# Shaping an antibody against a LytTR family regulator

A glutamine on a helix of the target, a LytTR family transcriptional regulator from Spirosoma profusum, offers hydrogen bonds through both its backbone and its side chain. The binder facing it is an antibody Fv. All structures here are predictions, and every binding outcome is computed from them rather than measured.

Target: MKSTPHLKPHIPDGTPQVSWLLAEGNYTHLHFHNGSQYLLAITLCKVCQRYPYLLRLNKQLAVDPTLIVGWQRLAAKQMIVVLERWGNRQTVVVSRRRIREVRQLLRQIKG

Starting antibody: VH: QVQLQESGPGLVKPSETLSLTCTVSGFSVSKSQWHWVRQAPGKGLEWLGVIYSDGDTEYNTPFTSRLTISVDTSKNQFSLKLSSVTAADTAVYYCARLKSGLLQHWGQGTLVTVSS VL: EIVLTQSPDFQSVTPKEKVTITCRASQSISFHLHWYQQKPDQSPKLLIKHASILQSGIPSRFSGSGSGTDFTLTINSLEAEDAATYYCQQLVSEPYTFGQGTKLEIK

Computed backbone of the complex, before any changes:
Amino acid sequence: MKSTPHLKPHIPDGTPQVSWLLAEGNYTHLHFHNGSQYLLAITLCKVCQRYPYLLRLNKQLAVDPTLIVGWQRLAAKQMIVVLERWGNRQTVVVSRRRIREVRQLLRQIKG
Amino acid sequence: QVQLQESGPGLVKPSETLSLTCTVSGFSVSKSQWHWVRQAPGKGLEWLGVIYSDGDTEYNTPFTSRLTISVDTSKNQFSLKLSSVTAADTAVYYCARLKSGLLQHWGQGTLVTVSS
Amino acid sequence: EIVLTQSPDFQSVTPKEKVTITCRASQSISFHLHWYQQKPDQSPKLLIKHASILQSGIPSRFSGSGSGTDFTLTINSLEAEDAATYYCQQLVSEPYTFGQGTKLEIK
Repeated sequence: MKSTPHLKPHIPDGTPQVSWLLAEGNYTHLHFHNGSQYLLAITLCKVCQRYPYLLRLNKQLAVDPTLIVGWQRLAAKQMIVVLERWGNRQTVVVSRRRIREVRQLLRQIKG
Repeated sequence: QVQLQESGPGLVKPSETLSLTCTVSGFSVSKSQWHWVRQAPGKGLEWLGVIYSDGDTEYNTPFTSRLTISVDTSKNQFSLKLSSVTAADTAVYYCARLKSGLLQHWGQGTLVTVSS
Repeated sequence: EIVLTQSPDFQSVTPKEKVTITCRASQSISFHLHWYQQKPDQSPKLLIKHASILQSGIPSRFSGSGSGTDFTLTINSLEAEDAATYYCQQLVSEPYTFGQGTKLEIK
């Protein structure tokens, strides 16, 4: 049985947009706004190039900024965001090298 | 400081291959994704395709069988080849760079006329 | 494919007047809609990003609004230099698409 993962996403017209990406080793989970999921044998870094509207938060997670309902800078090199997905809130740590970019974007789009 | 410049023949005969090159200055062609966009005279902007930093490509649906986008890292260039052209392919062709999730850097455009 | 439909296709306007241009997406793209300005014989120039955020160097008379499927570009007091064609654009789903354009001319 061939288990070779799919190298490119194939998304038909009318399919809901990707809402977040989650890394699992060299695999990436694609989560759509409608709750459906897809698994790709492609690293998160490469998948993110296909979805330029997603915001990379850390080495494991990229999200549509529409999912971010709050954020807080705890220290010079510590930042969290609060995600809301399916009525649940989750705190996510922003990686240190991405804090500046994430803060700048969120201040511009969320105010 | 990043500059993009399209070059290639301005006149191409029907049924032949349109070939253009975008020369990149001030940035490595291997470290970004690069797009081609065209504009027929008096018409709107049409996205043609992209080459990603890993060499993968994606093309707009009408062009999937005729379009090839490639990179030459030794010359810091990326290229477009469009086969089997017709008069409908007459357009100004732009190369563009994605930066911060947006097409922010554009070449000045080059007109290609498809005519006998 | 996400289709972006602009309105109007063309508008002749008097300087200092308010101009409104709309863009409708065939499916929701939340706030991921961008606006470009293109003057004759020039490359497109990014004007507004993420529906409402002015690009650096763009005059404050330009503003954008909307989310989901309906978006608006507003020029609050038109100046002669604003005569151009305006395009909305999405980078949410391939193929990436532009609206058909709205041409503004000065009366």

Numbering is sequential along each chain. That glutamine, target Gln49, meets the heavy-chain loops, while the light chain covers target Gln17, Tyr53, Asp64 and Ile109. Each mutant is compared with the parent, the best design so far.

## Light-chain p.Ser28Tyr and p.Val92Ala

Is the predicted effect of these changes on affinity positive, negative, or null? Strongly negative. In the parent, the light-chain Ser28 backbone hydrogen-bonds to target Gln17, and light-chain Val92 rests against target Gln17 and Tyr53. Alanine may underfill that space, but the mutant cannot be placed reliably.

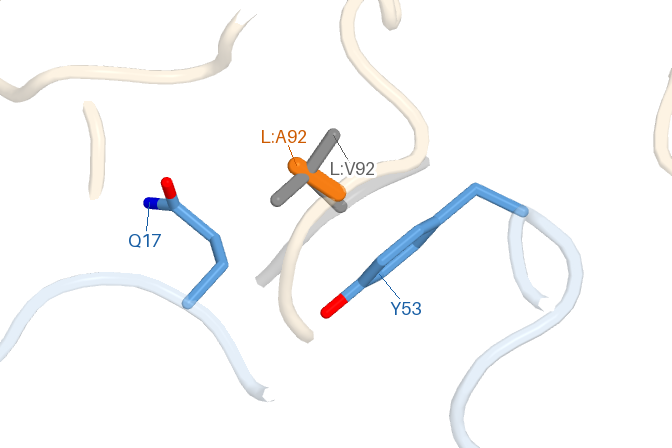
Light-chain p.Val92Ala, old side chain gray and new orange, beside target Gln17 and Tyr53 in blue. In every panel, a dashed line is a polar contact in that particular model; the text goes by what most predictions agree on, which may be fewer bonds.

## Heavy-chain p.Glu58Pro and p.Gly101Ile, light-chain p.Ile29Val

Does this mutant weaken or strengthen the modelled association? It weakens it greatly. Proline cannot make heavy-chain Glu58's salt bridges to target Lys8 and Arg50, and may distort CDR-H2. Heavy-chain Gly101 and light-chain Ile29 only graze the target. With no dependable model of the mutant, the cause stays open.

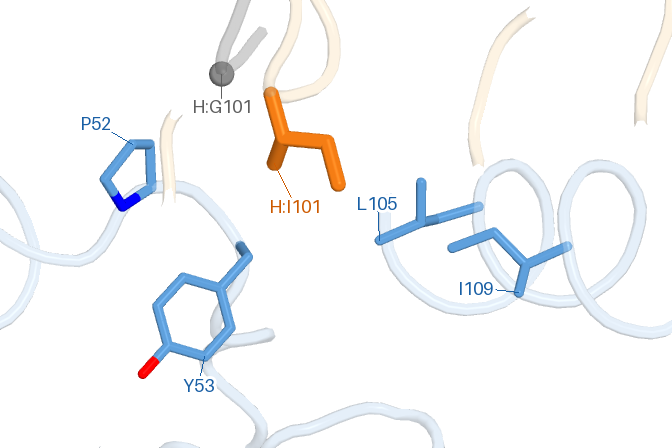
Heavy-chain p.Gly101Ile with target Pro52, Tyr53, Leu105 and Ile109.

## Heavy-chain p.Val29Ile, p.Gln33Asn and p.Gly101Ala

What do these changes do to predicted binding? They impair it severely, leaving no trustworthy complex. Heavy-chain Gln33 in CDR-H1 hydrogen-bonds to the target Gln49 backbone, which the shorter asparagine may not reach. The other two positions make little contact but could affect loop shape.

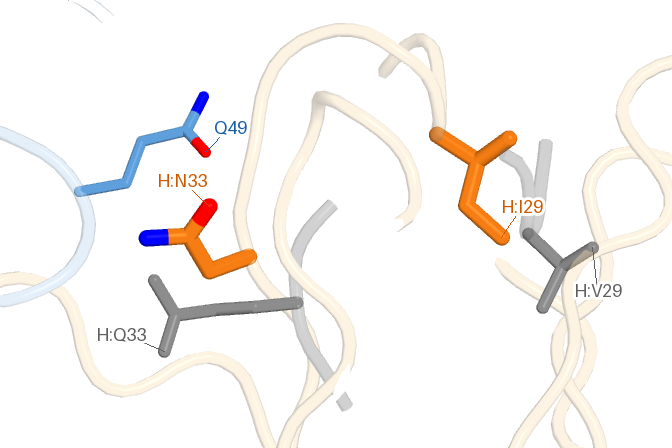
Heavy-chain p.Gln33Asn and p.Val29Ile with target Gln49.

## Light-chain p.His32Tyr and p.Val92Leu

Is this mutant predicted to strengthen or weaken binding? To weaken it sharply. Light-chain His32 in CDR-L1 lies against target Tyr53 and hydrogen-bonds to target Asp64. Both replacements are larger and might crowd this patch, though the mutant's placement is uncertain.

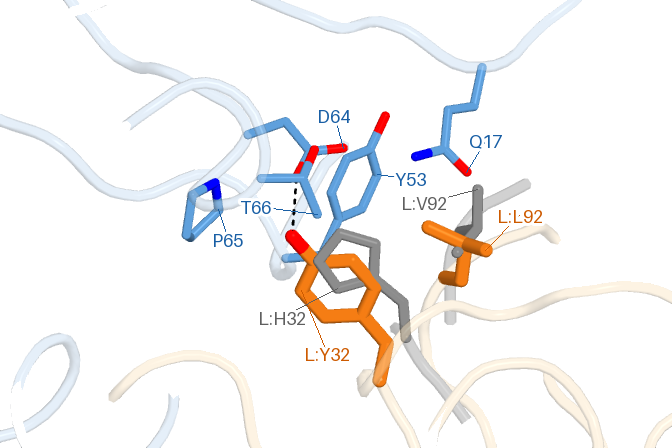
Light-chain p.His32Tyr and p.Val92Leu with target Gln17, Tyr53 and Asp64.

## Heavy-chain p.Ser32Asp and p.Glu58Ile, light-chain p.Val92Ile

Is this mutant expected to bind more tightly than the parent? No, less tightly. Heavy-chain position 58 loses both salt bridges, and heavy-chain position 32 still lacks a steady partner. Light-chain Ile92 keeps valine's contacts, and light-chain His50 gains target Leu105. No single change can be blamed.

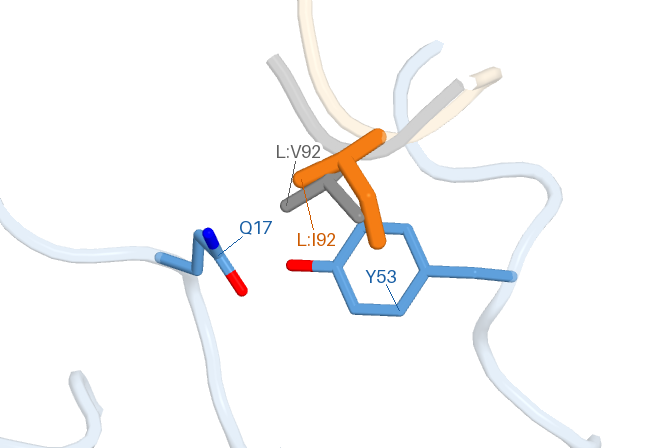
Light-chain p.Val92Ile with target Gln17 and Tyr53.

## Heavy-chain p.Ser53Thr and p.Glu58Asp

Is this mutant predicted to be the better binder? Yes, and it becomes the parent. Heavy-chain Thr53 in CDR-H2 keeps serine's hydrogen bonds to target Gln49 and adds packing, plausibly through its methyl group. Heavy-chain Asp58 gives up the salt bridges and only brushes target His6 and Arg50, so those bridges appear dispensable. Light-chain His50 gains target Leu105.

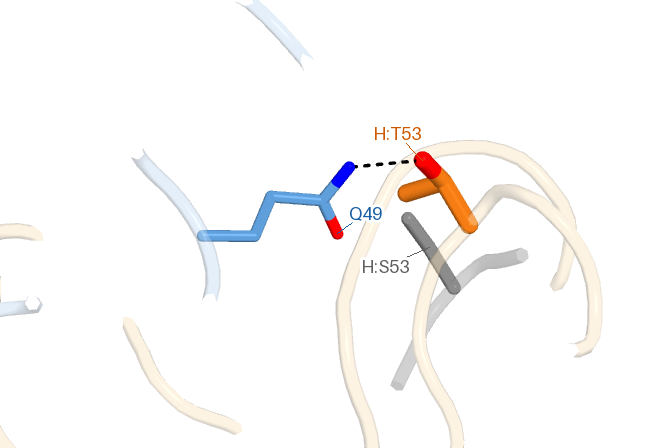
Heavy-chain p.Ser53Thr with target Gln49.

## Heavy-chain p.Asp54Gln and p.Gly101Phe

Is the computed effect on affinity positive, negative, or null? Negative. Heavy-chain Gln54 still meets target Lys46 and adds a hydrogen bond to target Gln49. Phe101 in CDR-H3 reaches target Tyr53, Leu55 and Leu105. However, light-chain Ser28 loses its bond to target Gln17, perhaps because the added bulk shifts the antibody.

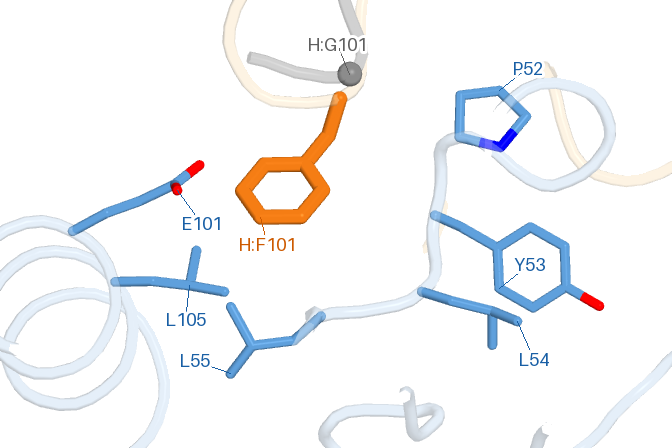
Heavy-chain p.Gly101Phe with target Pro52, Tyr53, Leu55 and Leu105.

## Heavy-chain p.Thr53Ser, light-chain p.Val92Ile

Does this pair weaken or strengthen the predicted association? It weakens it. Heavy-chain Ser53 retains the hydrogen bonds to target Gln49 but loses the packing, while light-chain Ile92 keeps valine's partners. This fits a useful threonine methyl, although isoleucine may carry its own cost.

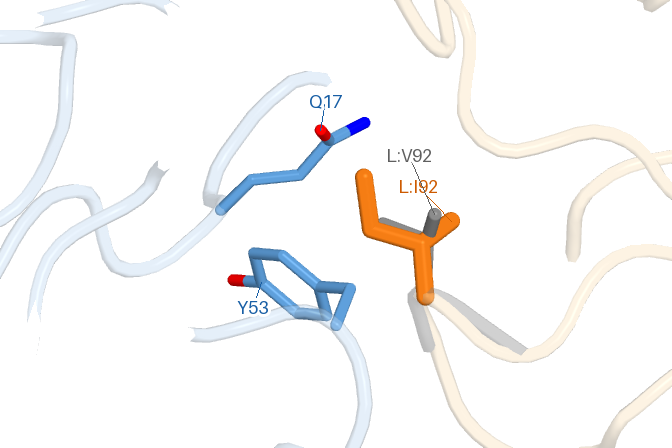
Light-chain p.Val92Ile beside target Gln17 and Tyr53.

## Heavy-chain p.Asp58Ile, light-chain p.Val92Ile

What does this pair do to modelled binding? It impairs it. Heavy-chain Ile58 now leans on target Arg50, which loses its salt bridge to heavy-chain Asp56. A nonpolar neighbour may suit that charged pair poorly. Light-chain Ile92 again shows unchanged contacts.

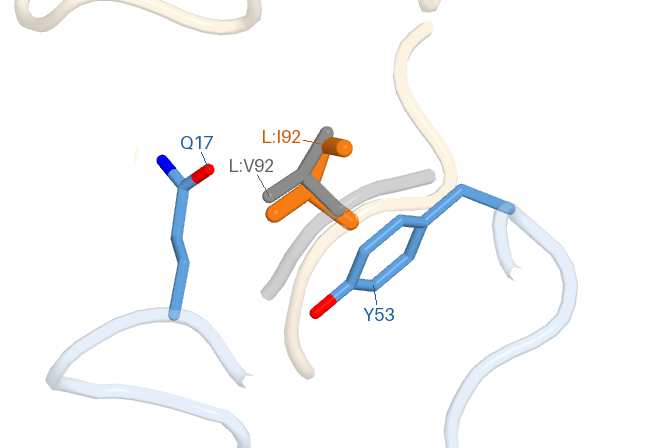
Light-chain p.Val92Ile near target Gln17 and Tyr53.

## Heavy-chain p.Asp54Gly, light-chain p.Val92Leu

Are these changes predicted to strengthen or weaken binding? To weaken it. Glycine removes the heavy-chain side chain that meets target Lys46 and may loosen CDR-H2. Light-chain Leu92 still touches target Gln17 and Tyr53, so contacts do not reveal its share.

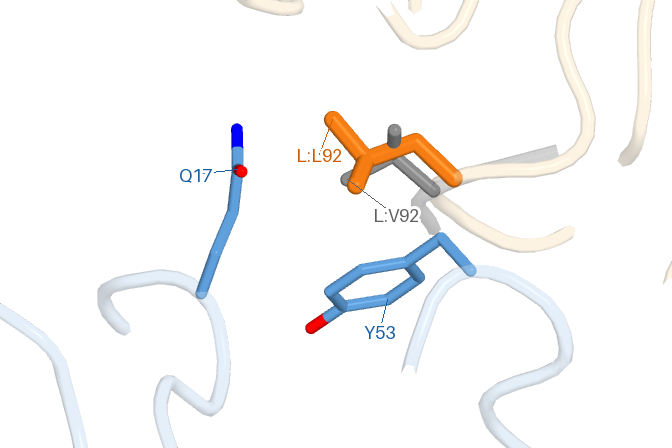
Light-chain p.Val92Leu with target Gln17 and Tyr53.

## Heavy-chain p.Leu98Thr, light-chain p.Glu94Thr

Is tighter binding expected from this mutant than from the parent? No, looser. In the parent, heavy-chain Leu98 covers target Pro52, and light-chain Glu94 forms a salt bridge with target Lys8. The short, neutral threonines hold neither contact. Heavy-chain Gln33 also trades its hydrogen bond to target Gln49 for packing.

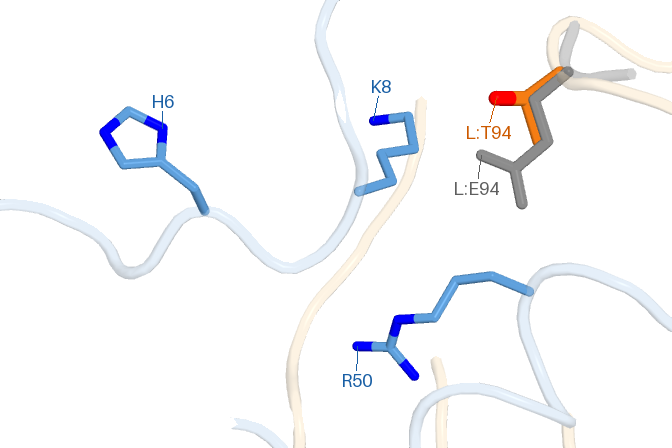
Light-chain p.Glu94Thr with target His6, Lys8 and Arg50.

## Light-chain p.Ser28Val, p.Ile29His and p.Phe31Trp

Is this mutant predicted to be the better binder? No, far worse. In CDR-L1, Val28 loses the backbone bond to target Gln17, which His29, like isoleucine, only skims. Light-chain Trp31 keeps phenylalanine's contacts with target Pro65, Thr66 and Ile109, but light-chain His50 leaves target Leu105. The bulkier loop may sit differently.

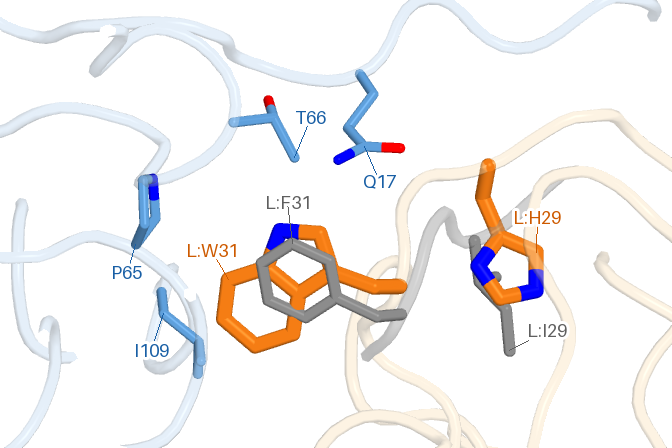
Light-chain p.Phe31Trp and p.Ile29His with target Gln17, Pro65, Thr66 and Ile109.

## Heavy-chain p.Asp54Glu, light-chain p.Ser52Lys

Is the predicted effect on affinity positive, negative, or null? Positive, and both changes carry forward. The longer heavy-chain Glu54 keeps target Lys46 while adding a hydrogen bond to target Gln49 and a salt bridge to target Arg50. In CDR-L2, where serine has no steady partner, Lys52 lies against target Ile109 and hydrogen-bonds to its backbone. Extra reach may help at either position.

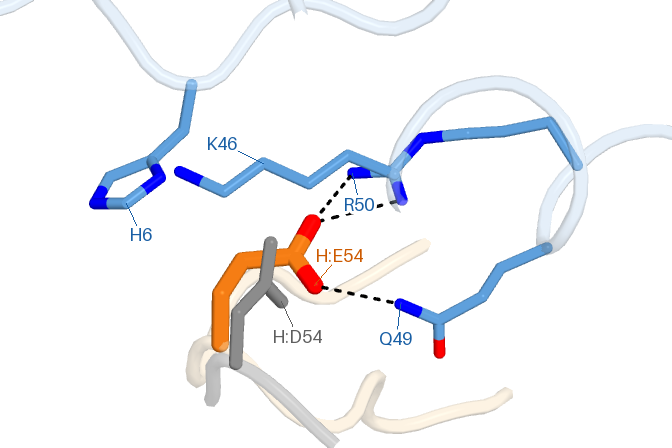
Heavy-chain p.Asp54Glu with target Lys46, Gln49 and Arg50.

## Heavy-chain p.Gly101Ala, light-chain p.Glu94Asp and p.Tyr96Phe

Does this mutant weaken or strengthen the computed association? It weakens it. Light-chain Asp94 loses the salt bridge to target Lys8, probably because it is too short, and light-chain Lys52 loses its packing against target Ile109. Light-chain Phe96 stays on target Pro52, now joined by heavy-chain Ala101, and heavy-chain Asp56 gains target Leu7, apparently without compensating.

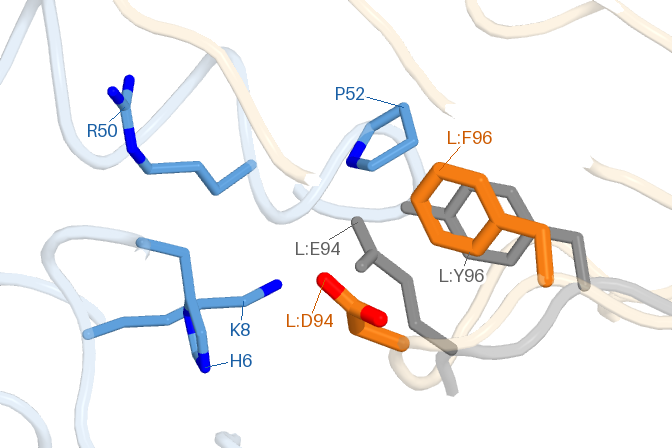
Light-chain p.Tyr96Phe and p.Glu94Asp with target Lys8, Arg50 and Pro52.

## Light-chain p.Ile29Leu, p.Phe31Ile and p.Ile53Val

What do these changes do to predicted binding? They enhance it, giving a new parent. Light-chain Leu29 still only grazes target Gln17. Light-chain Ile31 keeps target Thr66 and Ile109 but cedes target Pro65 to light-chain His32. Light-chain Val53 retains target Gln108 and releases target Ile109. Smaller side chains may let the loops settle, though contacts alone do not explain the gain.

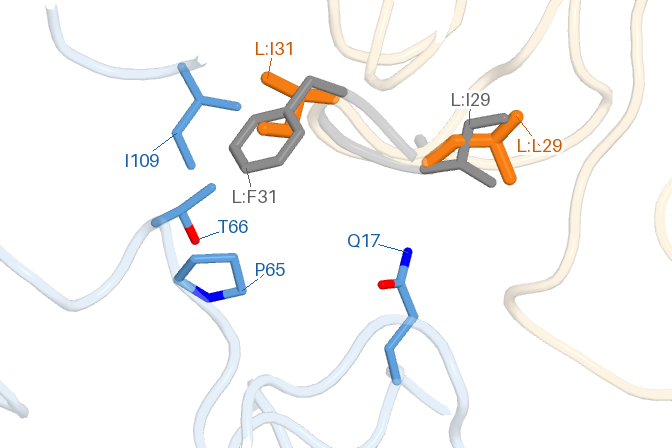
Light-chain p.Phe31Ile and p.Ile29Leu with target Gln17, Pro65, Thr66 and Ile109.

## Heavy-chain p.Gln33Trp, light-chain p.Gln27Glu

Is this pair predicted to strengthen or weaken binding? To weaken it greatly, with no credible bound arrangement. Tryptophan may be too large where heavy-chain Gln33 bonds to the target Gln49 backbone. Light-chain Gln27 scarcely reaches target Gly14, but the added charge could also matter.

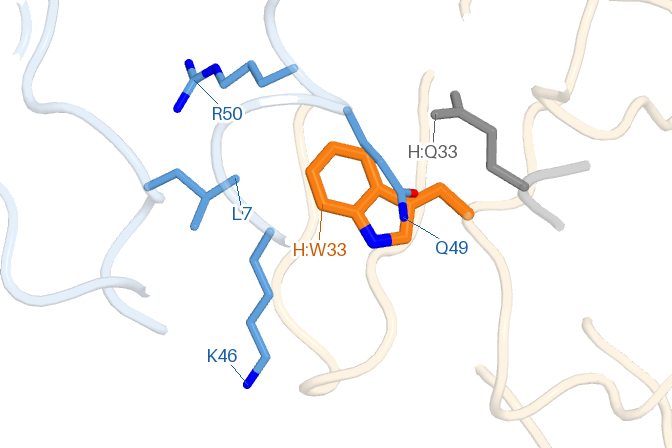
Heavy-chain p.Gln33Trp with target Leu7, Lys46, Gln49 and Arg50.

## What this target wants from a binder

The best design combines heavy-chain p.Ser53Thr, p.Asp54Glu and p.Glu58Asp with light-chain p.Ile29Leu, p.Phe31Ile, p.Ser52Lys and p.Ile53Val. Its interface is confidently modelled, and its predicted binding is far better than the starting antibody's.

Final antibody: VH: QVQLQESGPGLVKPSETLSLTCTVSGFSVSKSQWHWVRQAPGKGLEWLGVIYTEGDTDYNTPFTSRLTISVDTSKNQFSLKLSSVTAADTAVYYCARLKSGLLQHWGQGTLVTVSS VL: EIVLTQSPDFQSVTPKEKVTITCRASQSLSIHLHWYQQKPDQSPKLLIKHAKVLQSGIPSRFSGSGSGTDFTLTINSLEAEDAATYYCQQLVSEPYTFGQGTKLEIK

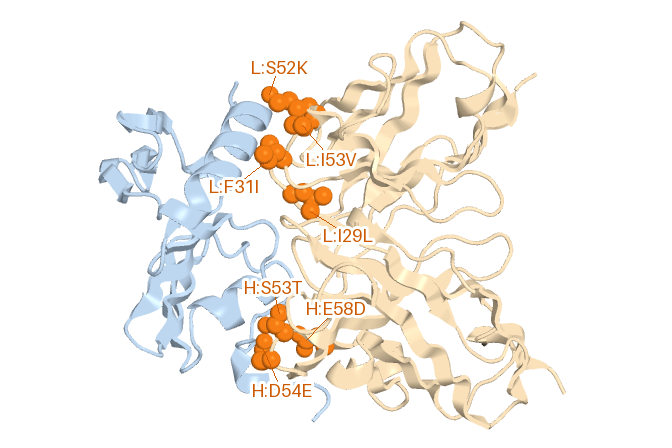
The final complex, target pale blue and antibody pale orange, with side chains that differ from the start as orange spheres.

Every mutant combines changes, so preferences at single positions are inferences. Around target Gln49, the predictions favor hydrogen bonds from heavy-chain Gln33, Thr53 and Glu54, with packing from heavy-chain Tyr52. They also favor well-placed acids: heavy-chain Glu54 and Asp56 pair with target Arg50, while light-chain Glu94 and, in the final model, heavy-chain Asp58 pair with target Lys8.

Target Pro52 takes nonpolar cover from heavy-chain Leu98 and light-chain Tyr96. Light-chain Ser28, His32 and Val92 hold the patch formed by target Gln17, Tyr53 and Asp64. Near target Gln108 and Ile109, the favored light chain has modest aliphatic residues at 31 and 53 and a long lysine at 52.

The predictions disfavor mutants that replace heavy-chain Gln33, enlarge heavy-chain Gly101, put isoleucine or proline at heavy-chain 58, shorten light-chain Glu94, resize light-chain Val92 or add aromatic bulk to CDR-L1.